Tuning an antibody Fv against Brassica BSK

The starting design is an antibody Fv modelled against the serine/threonine-protein kinase BSK from Brassica, or possibly just one domain of it. The structures and the effects on binding are all computed, not measured.

The target sequence is: MNLCRRKNKSTDSFEEWMEEVKDIQEVRKHGDQAFLEQDFETAIHCYSQFIDSRRTVYPSVYARRSLCYLFCNQPDRALYDGMIAQEVFPDWPTAFYLQSVALYIQIKYDHLILLIL

The starting design is: VH: DVQLQESGPSLVKPSQTLSLTCSVTGDSITRRHWSWIRKFPGNRLEYMGYVLNIGYSGYNPSLKSRISITRDTSKNQYYLDLNSVTTEDTATYYCANLLLEYWGQGTLVTVSA VL: DIVLTQSPATLSVTPGNSVSLSCRASQSIGYGLHWYQQKSHESPRLLIKYASRLESGIPSRFRGRGRGTRFRLSINSVETEDFGMYFCQQFQQLPFTFGGGTKLEIK

Computed backbone of the complex, before any changes:
């Protein structure tokens, strides 16, 4: 019942792997819940943990983080995530849309600055 | 089967603009994102920047005031222009896809008087 | 910028022996690391994607390991065609950055 002590690494790599997979899936679920609640900063944190734990690009997670970055007014980071999603999944309209929206925000912001000057 | 080939002058004088072409065969350049990378004497690699499949370009901040990456979709080529070069810009220049999975053969550009 | 530090700078080995190369990142990059081989007068060749995934056509004697900030490339039973430069590269964020390289040379 009290499993507070650290496990010996030499005893069970499969059980450690299974717990890691479950923990990662819960991080994704927490991110998705934060996303639905419009807590985009928490969602970004969770999606970033998920991405850093995987040995492959999951375009859907990059797309969700990209959208979170747009809502958090970070179009540079949103653009990068959209670029990665499209490079891995080239004919995916969602990735194209996210890149285009990120660029639009960047260009409009730069254009607005020029008009004020 | 996508292939990349760099072309341009091998010698450029200081203060001039270094201009290179990457010719892409085997696919349209509008389907992918493309990169420029350079390798200095002494084996230091530097990522220079990219052009997106939709034509937008982004640059390494270390080069931002001097670099331009453009493309011509009718020739299936993209370009590197590096302004105001010095001898420190002597390097082998490579084109590649965005994720650097396949590269051109490289072209050595020497900057000297 | 994320700094990648490779060690050793030079590694001398007799063919048939095994070696291990190190790459350390200045901040966590998850599995966002590629390994490249570059022989004299050639362009870089992708060996390992995402720290541990062997690229198609690369011999199975190459193996990548690591996550976060510490990464290793192993070559079991080095062959004469393996001599050259090895670079790590991160794609966690722009600008992409490379390690300084490890030269693998015949002992």
């Amino acid at each position: 019942m009290n499993l507070c002590r650290r496990k010996n690494k030499s005893t069970d790599s499969f059980e450690e792997w299974m717990e890691e997979v479950k923990d990662i899936q819960e991080v994704r679920k927490h991110g998705d819940q934060a996303f639905l609640e419009q807590d985009f900063e928490t969602a970004i944190h969770c999606y970033s943990q998920f991405i850093d734990s995987r040995r492959t690009v999951y375009p859907s997670v990059y797309a969700r983080r990209s959208l979170c970055y747009l809502f958090c007014n970070q179009p540079d980071r949103a653009l990068y995530d959209g670029m990665i999603a499209q490079e891995v999944f080239p004919d995916w309209p969602t990735a194209f849309y996210l890149q285009s929206v990120a660029l639009y925000i960047q260009i409009k912001y730069d254009h607005l600055i020029l008009l004020i000057l | 089967d996508v292939q990349l080939q760099e072309s341009g002058p091998s010698l450029v004088k200081p203060s001039q603009t270094l201009s290179l072409t990457c010719s892409v065969t085997g696919d349209s350049i509008t389907r992918r994102h493309w990169s420029w990378i350079r390798k200095f004497p002494g084996n230091r690699l530097e990522y220079m920047g990219y052009v997106l499949n939709i034509g937008y370009s982004g640059y390494n901040p270390s080069l931002k005031s001097r670099i331009s990456i453009t493309r011509d979709t009718s020739k299936n080529q993209y370009y590197l222009d590096l302004n105001s070069v010095t001898t420190e810009d002597t390097a082998t220049y490579y084109c590649a896809n965005l994720l650097l999975e396949y590269w051109g053969q490289g072209t050595l550009v020497t900057v000297s008087a | 910028d994320i700094v990648l530090t490779q060690s050793p700078a030079t590694l001398s080995v007799t063919p048939g022996n095994s070696v291990s190369l190190s790459c350390r990142a200045s901040q966590s990059i998850g599995y966002g690391l590629h390994w490249y081989q570059q022989k004299s007068h050639e362009s870089p060749r992708l060996l390992i994607k995402y720290a541990s995934r062997l690229e198609s056509g690369i011999p199975s004697r190459f193996r990548g390991r690591g996550r976060g900030t510490r990464f290793r490339l192993s070559i079991n039973s080095v062959e004469t065609e393996d001599f050259g430069m090895y670079f790590c590269q991160q794609f966690q964020q722009l600008p992409f950055t490379f390690g300084g390289g490890t030269k693998l040379e015949i002992k």

Numbering is sequential along each chain. Binder residues are marked VH or VL, and unmarked ones belong to the target.

The Fv straddles the helix carrying Y80, M83 and E87. VH surrounds M83, reaches F96 and L103 on the next helix, and forms a salt bridge from VH R31 to D91. VL cradles Y80 and lies along the stretch from D52 to V57. Each variant is compared with the parent sequence, meaning the best design so far.

What does VL G32->Q do in CDR-L1? It is predicted to be beneficial. The glycine has no steady contact with the target, while glutamine reaches far enough to brush I51, R54 and Y62. These contacts are light, but the side chain probably fills some empty space. The mutation joins the parent sequence.

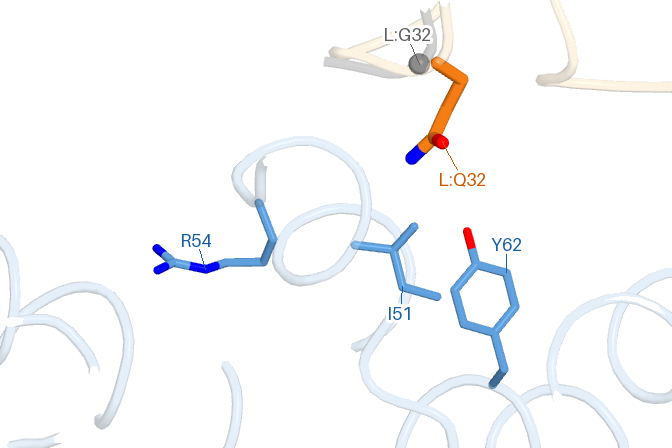
VL G32->Q beside I51, R54 and Y62, with the old side chain in gray, the new one in orange and the target in blue. These views use one predicted model apiece and draw its polar contacts as dashes; the description keeps to bonds found in a majority of the models.

How does VL R53->W fare in CDR-L2? Predicted affinity falls, so the arginine stays. Both residues rest against R55 and hydrogen bond to its backbone, but tryptophan loses a hydrogen bond to T56. The rigid, bulky ring may also be an awkward fit against this polar loop.

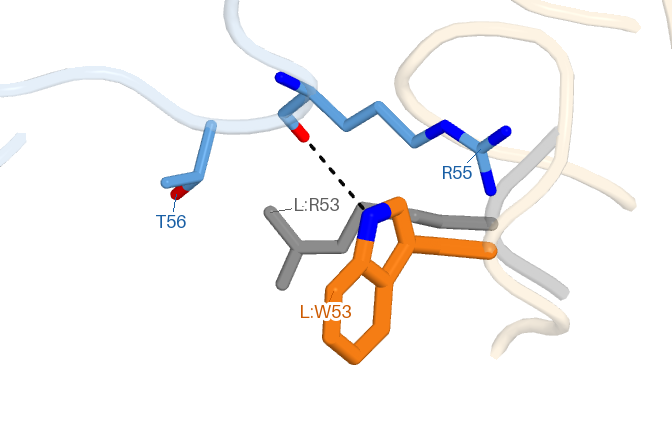
VL R53->W with R55 and T56.

What about VH Y56->L in CDR-H2? This variant is predicted to bind more weakly and is dropped. Tyrosine spans L79 and L103, whereas leucine reaches only L103. The shorter reach may matter in this parent, though that contact alone need not explain the loss.

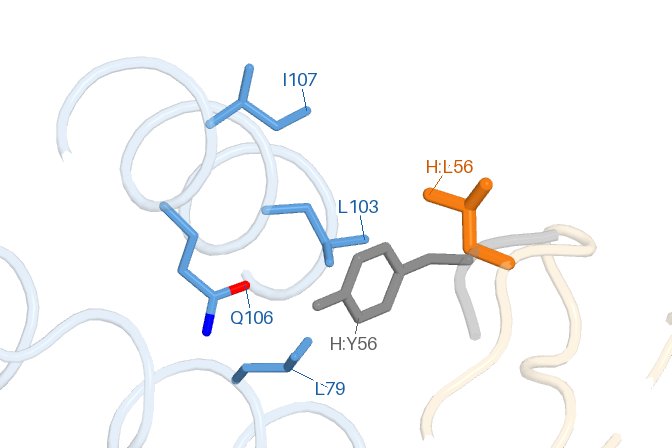
VH Y56->L near L79, L103, Q106 and I107.

What happens when VH H33->K is paired with VH L98->Q? The pair is predicted to be strongly deleterious and is discarded. In the parent, VH H33 lies against M83 and hydrogen bonds to its backbone and to Q99, while VH L98 covers M83 and E87. The variant cannot be placed on the target with confidence, so its contacts are unknown. Charged and polar groups may be unwelcome around the methionine, but the two mutations cannot be judged separately.

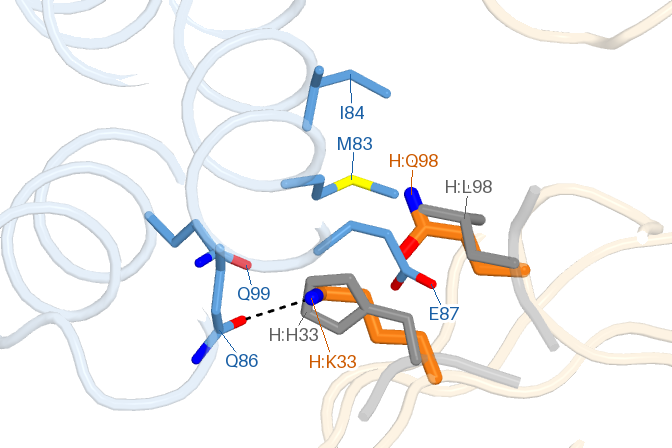
VH H33->K and VH L98->Q around M83, Q86, E87 and Q99.

And VH L99->M with VL Q92->R, one in each CDR3? Predicted affinity rises, and both are carried forward. Methionine keeps the leucine's contact with E87 and adds I84. Arginine turns a faint contact with D52 into a salt bridge, despite coming near the like charge of R65. Elsewhere VL Q32 gains a hydrogen bond to Y62, while VH loses hydrogen bonds to Q99 and E87 and a contact with L103. The new packing and charge pairing plausibly outweigh those losses, though either mutation could be responsible.

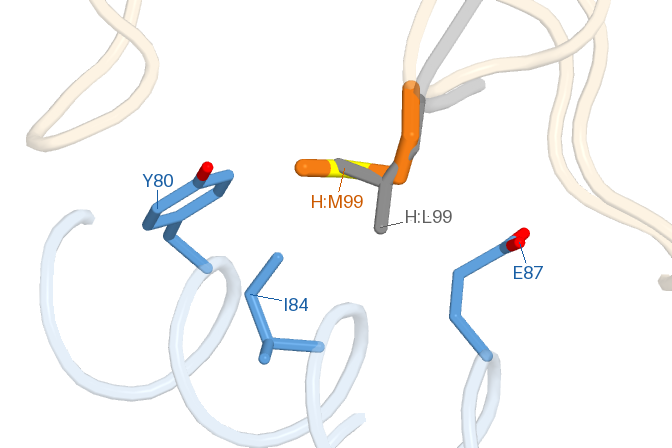
VH L99->M with Y80, I84 and E87.

What is the effect of VL F96->W in CDR-L3? It is predicted to be deleterious, and phenylalanine remains. Either ring sits against Y80, and the variant even recovers some VH contacts, including the hydrogen bond from VH N97 to E87, while losing one from VH H33 to Q86. The contacts offer no clear explanation.

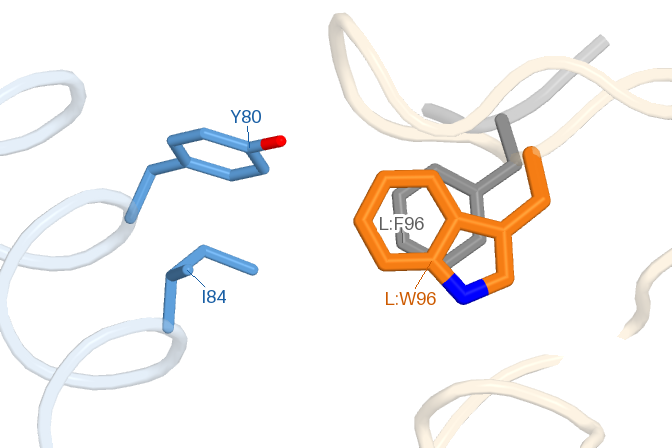
VL F96->W next to Y80 and I84.

How do VH N53->Y, VH Y56->F, VL G30->F and VL Q93->Y behave together? Predicted affinity falls sharply, and none is kept. VH Y53 now presses against Q86, F96 and Q99, VH F56 adds I107 to its L103 contact, and VL F30 meets D52. VL Y93 gives up a light touch on Y80, and VL Y31 and VL Y50 lose contacts with R55 and T56. The added rings may unsettle VL on that loop, but no single mutation can be blamed.

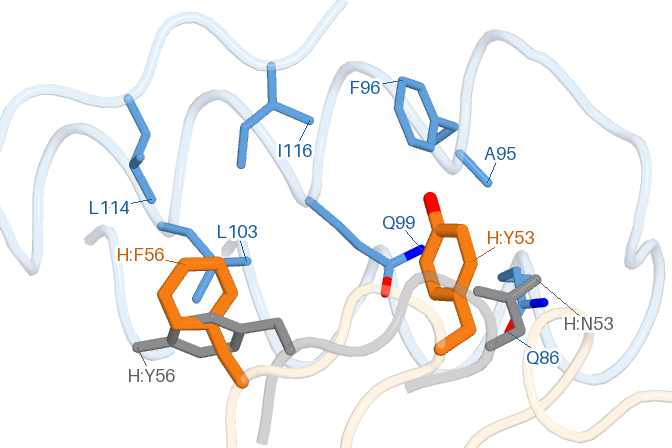
VH Y56->F and VH N53->Y near Q86, F96, Q99 and L103.

What comes of combining VH R32->Y, VH H33->N, VH N53->G and VH L98->F? The variant is predicted to bind more tightly and becomes the parent sequence. VH Y32 settles against P90, which the arginine only grazed. VH N33 keeps the histidine's hydrogen bond to Q86 but gives up its contacts with M83 and E87. VH F98 covers both, as the leucine did, and extends to Y80. VH G53 has no steady contact, and the backbone of VH R31 gains a hydrogen bond to Q86. Smaller residues may be making room for well-placed rings, but the credit belongs to the set.

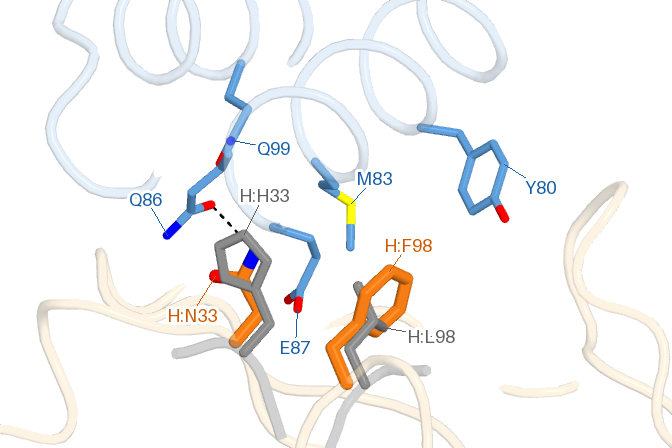
VH H33->N and VH L98->F with Y80, M83, Q86 and E87.

Does VH I54->V matter in CDR-H2? It is predicted to be neutral, so the parent stands. Valine is one carbon shorter and loses the isoleucine's contact with the target's F96, which suggests that this contact contributes little.

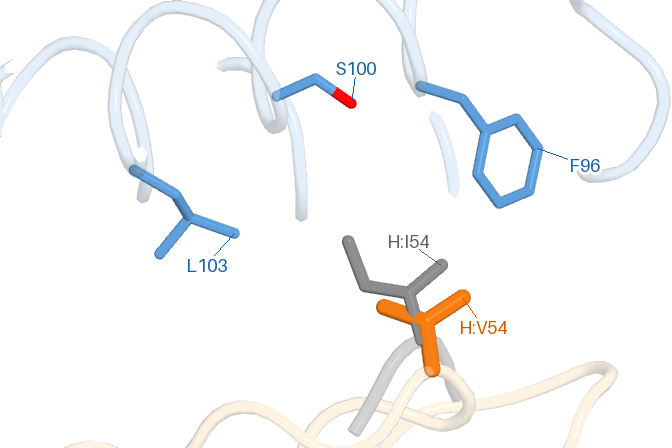
VH I54->V near F96, S100 and L103.

What about VH T30->S, VH F98->L, VH M99->F and VL R92->K at once? Predicted affinity holds steady, and the set is not adopted. VH L98 retreats to M83 alone, while VH F99 spreads over Y80, M83, I84 and E87, so one ring may be standing in for the other. Lysine preserves the salt bridge to D52, and serine loses only a glancing contact with the target's F96.

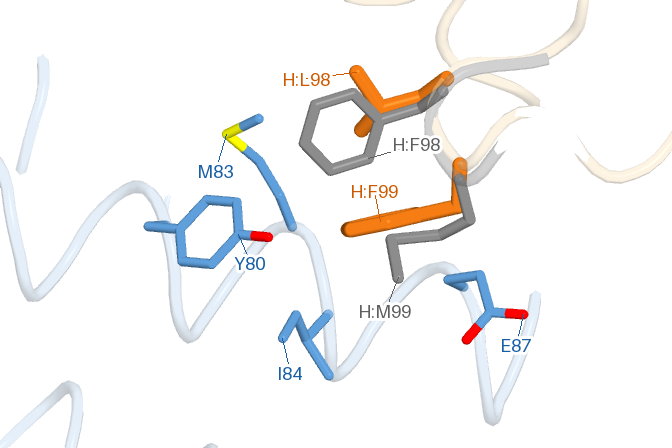
VH M99->F and VH F98->L against Y80, M83, I84 and E87.

How does VH T30->S fare alongside VH E101->F? The pair is predicted to be neutral and is left out. Serine again lets go of the target's F96. The CDR-H3 glutamate has no steady contact in this parent, and phenylalanine only skims E87, so both positions appear peripheral. VL R53 regains its hydrogen bond to T56 without any net benefit.

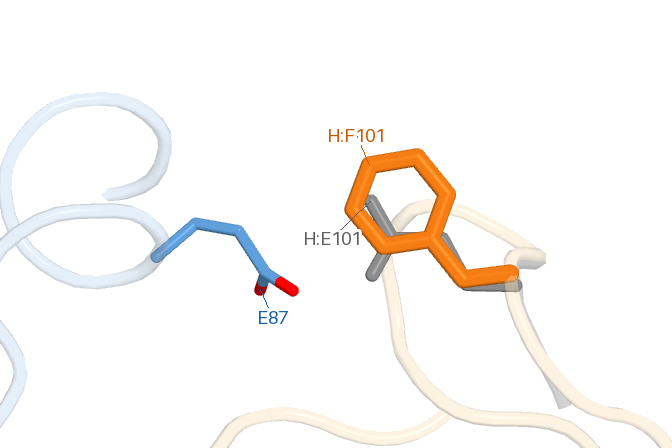
VH E101->F near E87.

What does VH F98->D do in CDR-H3? Predicted affinity drops steeply, and the phenylalanine stays. Its ring covers Y80, M83 and E87, whereas aspartate keeps only a faint contact with E87. The likely cost is twofold: nonpolar packing disappears, and a negative charge arrives beside a glutamate.

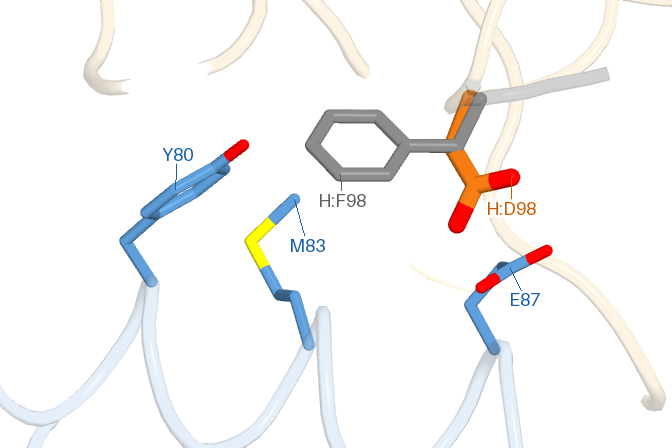
VH F98->D with Y80, M83 and E87.

And VH Y50->W in CDR-H2? The predicted effect is neutral, leaving the parent as it is. Tryptophan keeps the tyrosine's contact with M83 and adds L79. There seems to be room for a larger ring, but no reward for it.

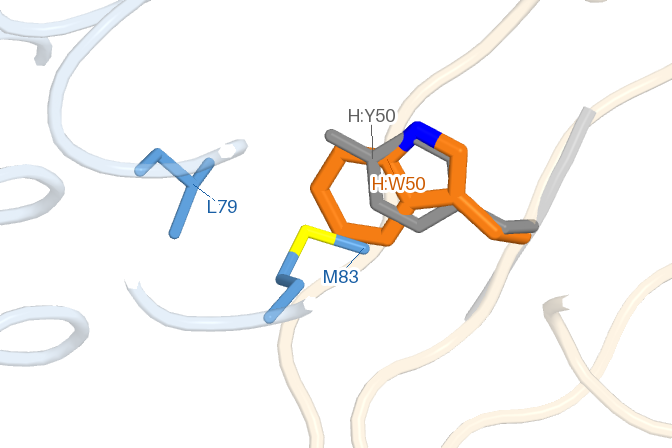
VH Y50->W beside L79 and M83.

What happens with VH Y32->W and VH N97->H? This variant is predicted to bind about as tightly as the parent and is not kept. Tryptophan holds P90 and adds E87, and histidine hydrogen bonds to E87, which asparagine only brushed. Meanwhile VH Y56 slips off I107. The gains may be offset, or extra contacts with E87 may be worth little.

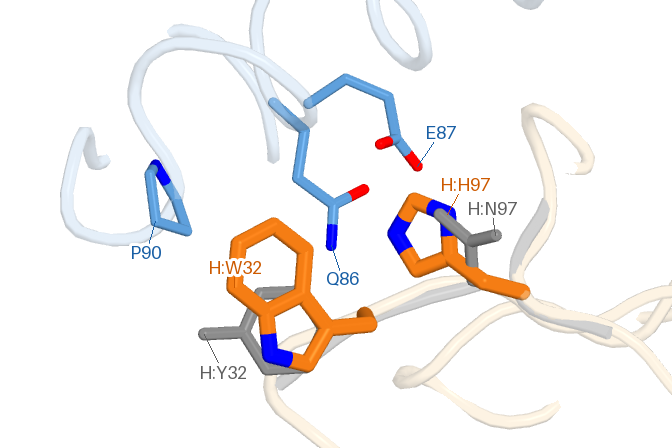
VH Y32->W and VH N97->H with Q86, E87 and P90.

How do VH F98->Y and VL Y31->F work together? They are predicted to be strongly deleterious and are set aside. VH Y98 still meets Y80 and M83 but loses E87, which gains a hydrogen bond from VH N97. VL F31 lies along S53, R54 and R55 just as the tyrosine does. One hydroxyl is added and another removed, and these modest contact changes do not explain so large a loss.

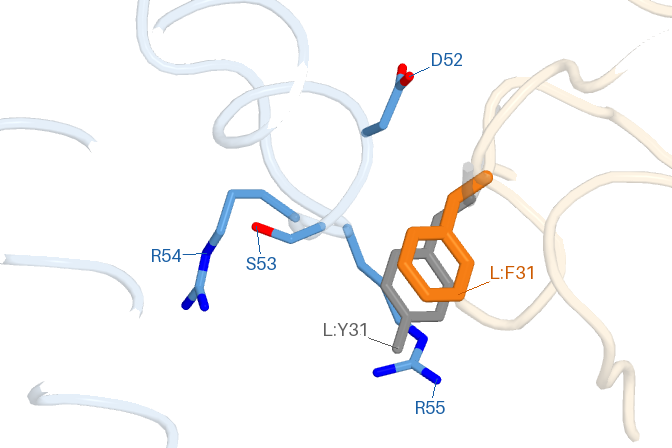
VL Y31->F along D52, S53, R54 and R55.

What is the effect of VH Y50->H? Predicted affinity is essentially unchanged, so tyrosine remains. Histidine rests against M83 as tyrosine and tryptophan do, suggesting that rings of quite different sizes serve here.

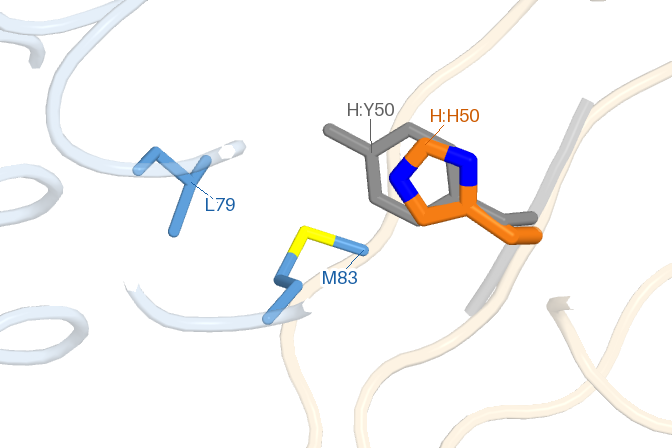
VH Y50->H beside L79 and M83.

What about VH T30->V, VH Y56->G, VH F98->L and VL R53->M together? The combination is predicted to be neutral and is not carried forward. Glycine gives up I107 and most of the contact with L103, which VH L52 picks up. Leucine holds M83 and E87 but not Y80, valine and methionine have no steady contacts, and VH Y32 leaves P90. It is unclear why so much can be shed, but neither VH Y56 nor VL R53 looks indispensable in this setting.

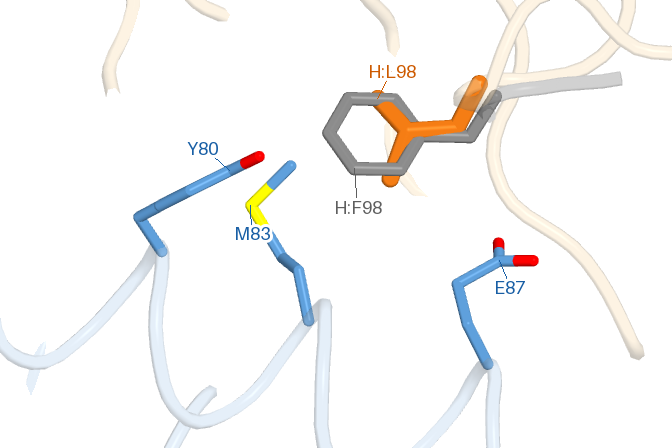
VH F98->L with Y80, M83 and E87.

What does VL Y31->F do on its own? It is predicted to be neutral, and the parent is retained. The ring stays against S53 and R55, losing only R54. This points to VH F98->Y, alone or through the pairing, as the source of the earlier large loss, perhaps because its hydroxyl fits poorly in a tightly packed spot.

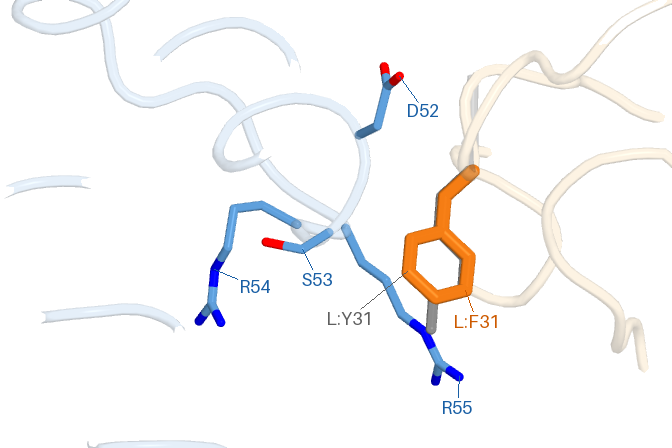
VL Y31->F alone, along D52, S53, R54 and R55.

The best design overall carries VH R32->Y, VH H33->N, VH N53->G, VH L98->F, VH L99->M, VL G32->Q and VL Q92->R. It is predicted to bind far more tightly than the start, with a confidently modelled interface.

Its sequence is: VH: DVQLQESGPSLVKPSQTLSLTCSVTGDSITRYNWSWIRKFPGNRLEYMGYVLGIGYSGYNPSLKSRISITRDTSKNQYYLDLNSVTTEDTATYYCANFMLEYWGQGTLVTVSA VL: DIVLTQSPATLSVTPGNSVSLSCRASQSIGYQLHWYQQKSHESPRLLIKYASRLESGIPSRFRGRGRGTRFRLSINSVETEDFGMYFCQQFRQLPFTFGGGTKLEIK

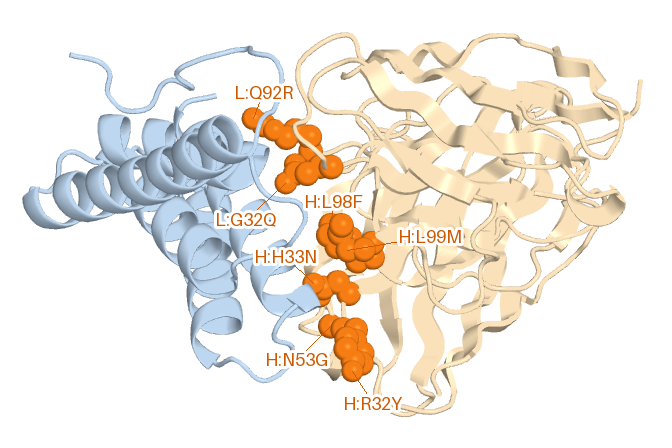
The final complex, with the target in pale blue, the binder in pale orange and the side chains that differ from the start as orange spheres.

The predictions favor a binder that covers Y80, M83, I84 and E87 with nonpolar side chains: phenylalanine or, in some combinations, leucine at VH 98, methionine or phenylalanine at VH 99, phenylalanine at VL 96 and a ring at VH 50. Around that core, the favored design has glutamine at VL 32 for Y62, positive charges at VL 92 and VH 31 for D52 and D91, and asparagine at VH 33 for Q86. Aromatic rings at VH 32 and VL 31 lie against P90 and the R55 loop, while VH 30, VH 54 and VH 101 tolerate the changes tried.

The predictions argue against aspartate at VH 98, and probably other polar groups there, even a tyrosine hydroxyl. They also disfavor tryptophan at VL 53 or VL 96, leucine at VH 56, and the combination of aromatic residues tried around the rim.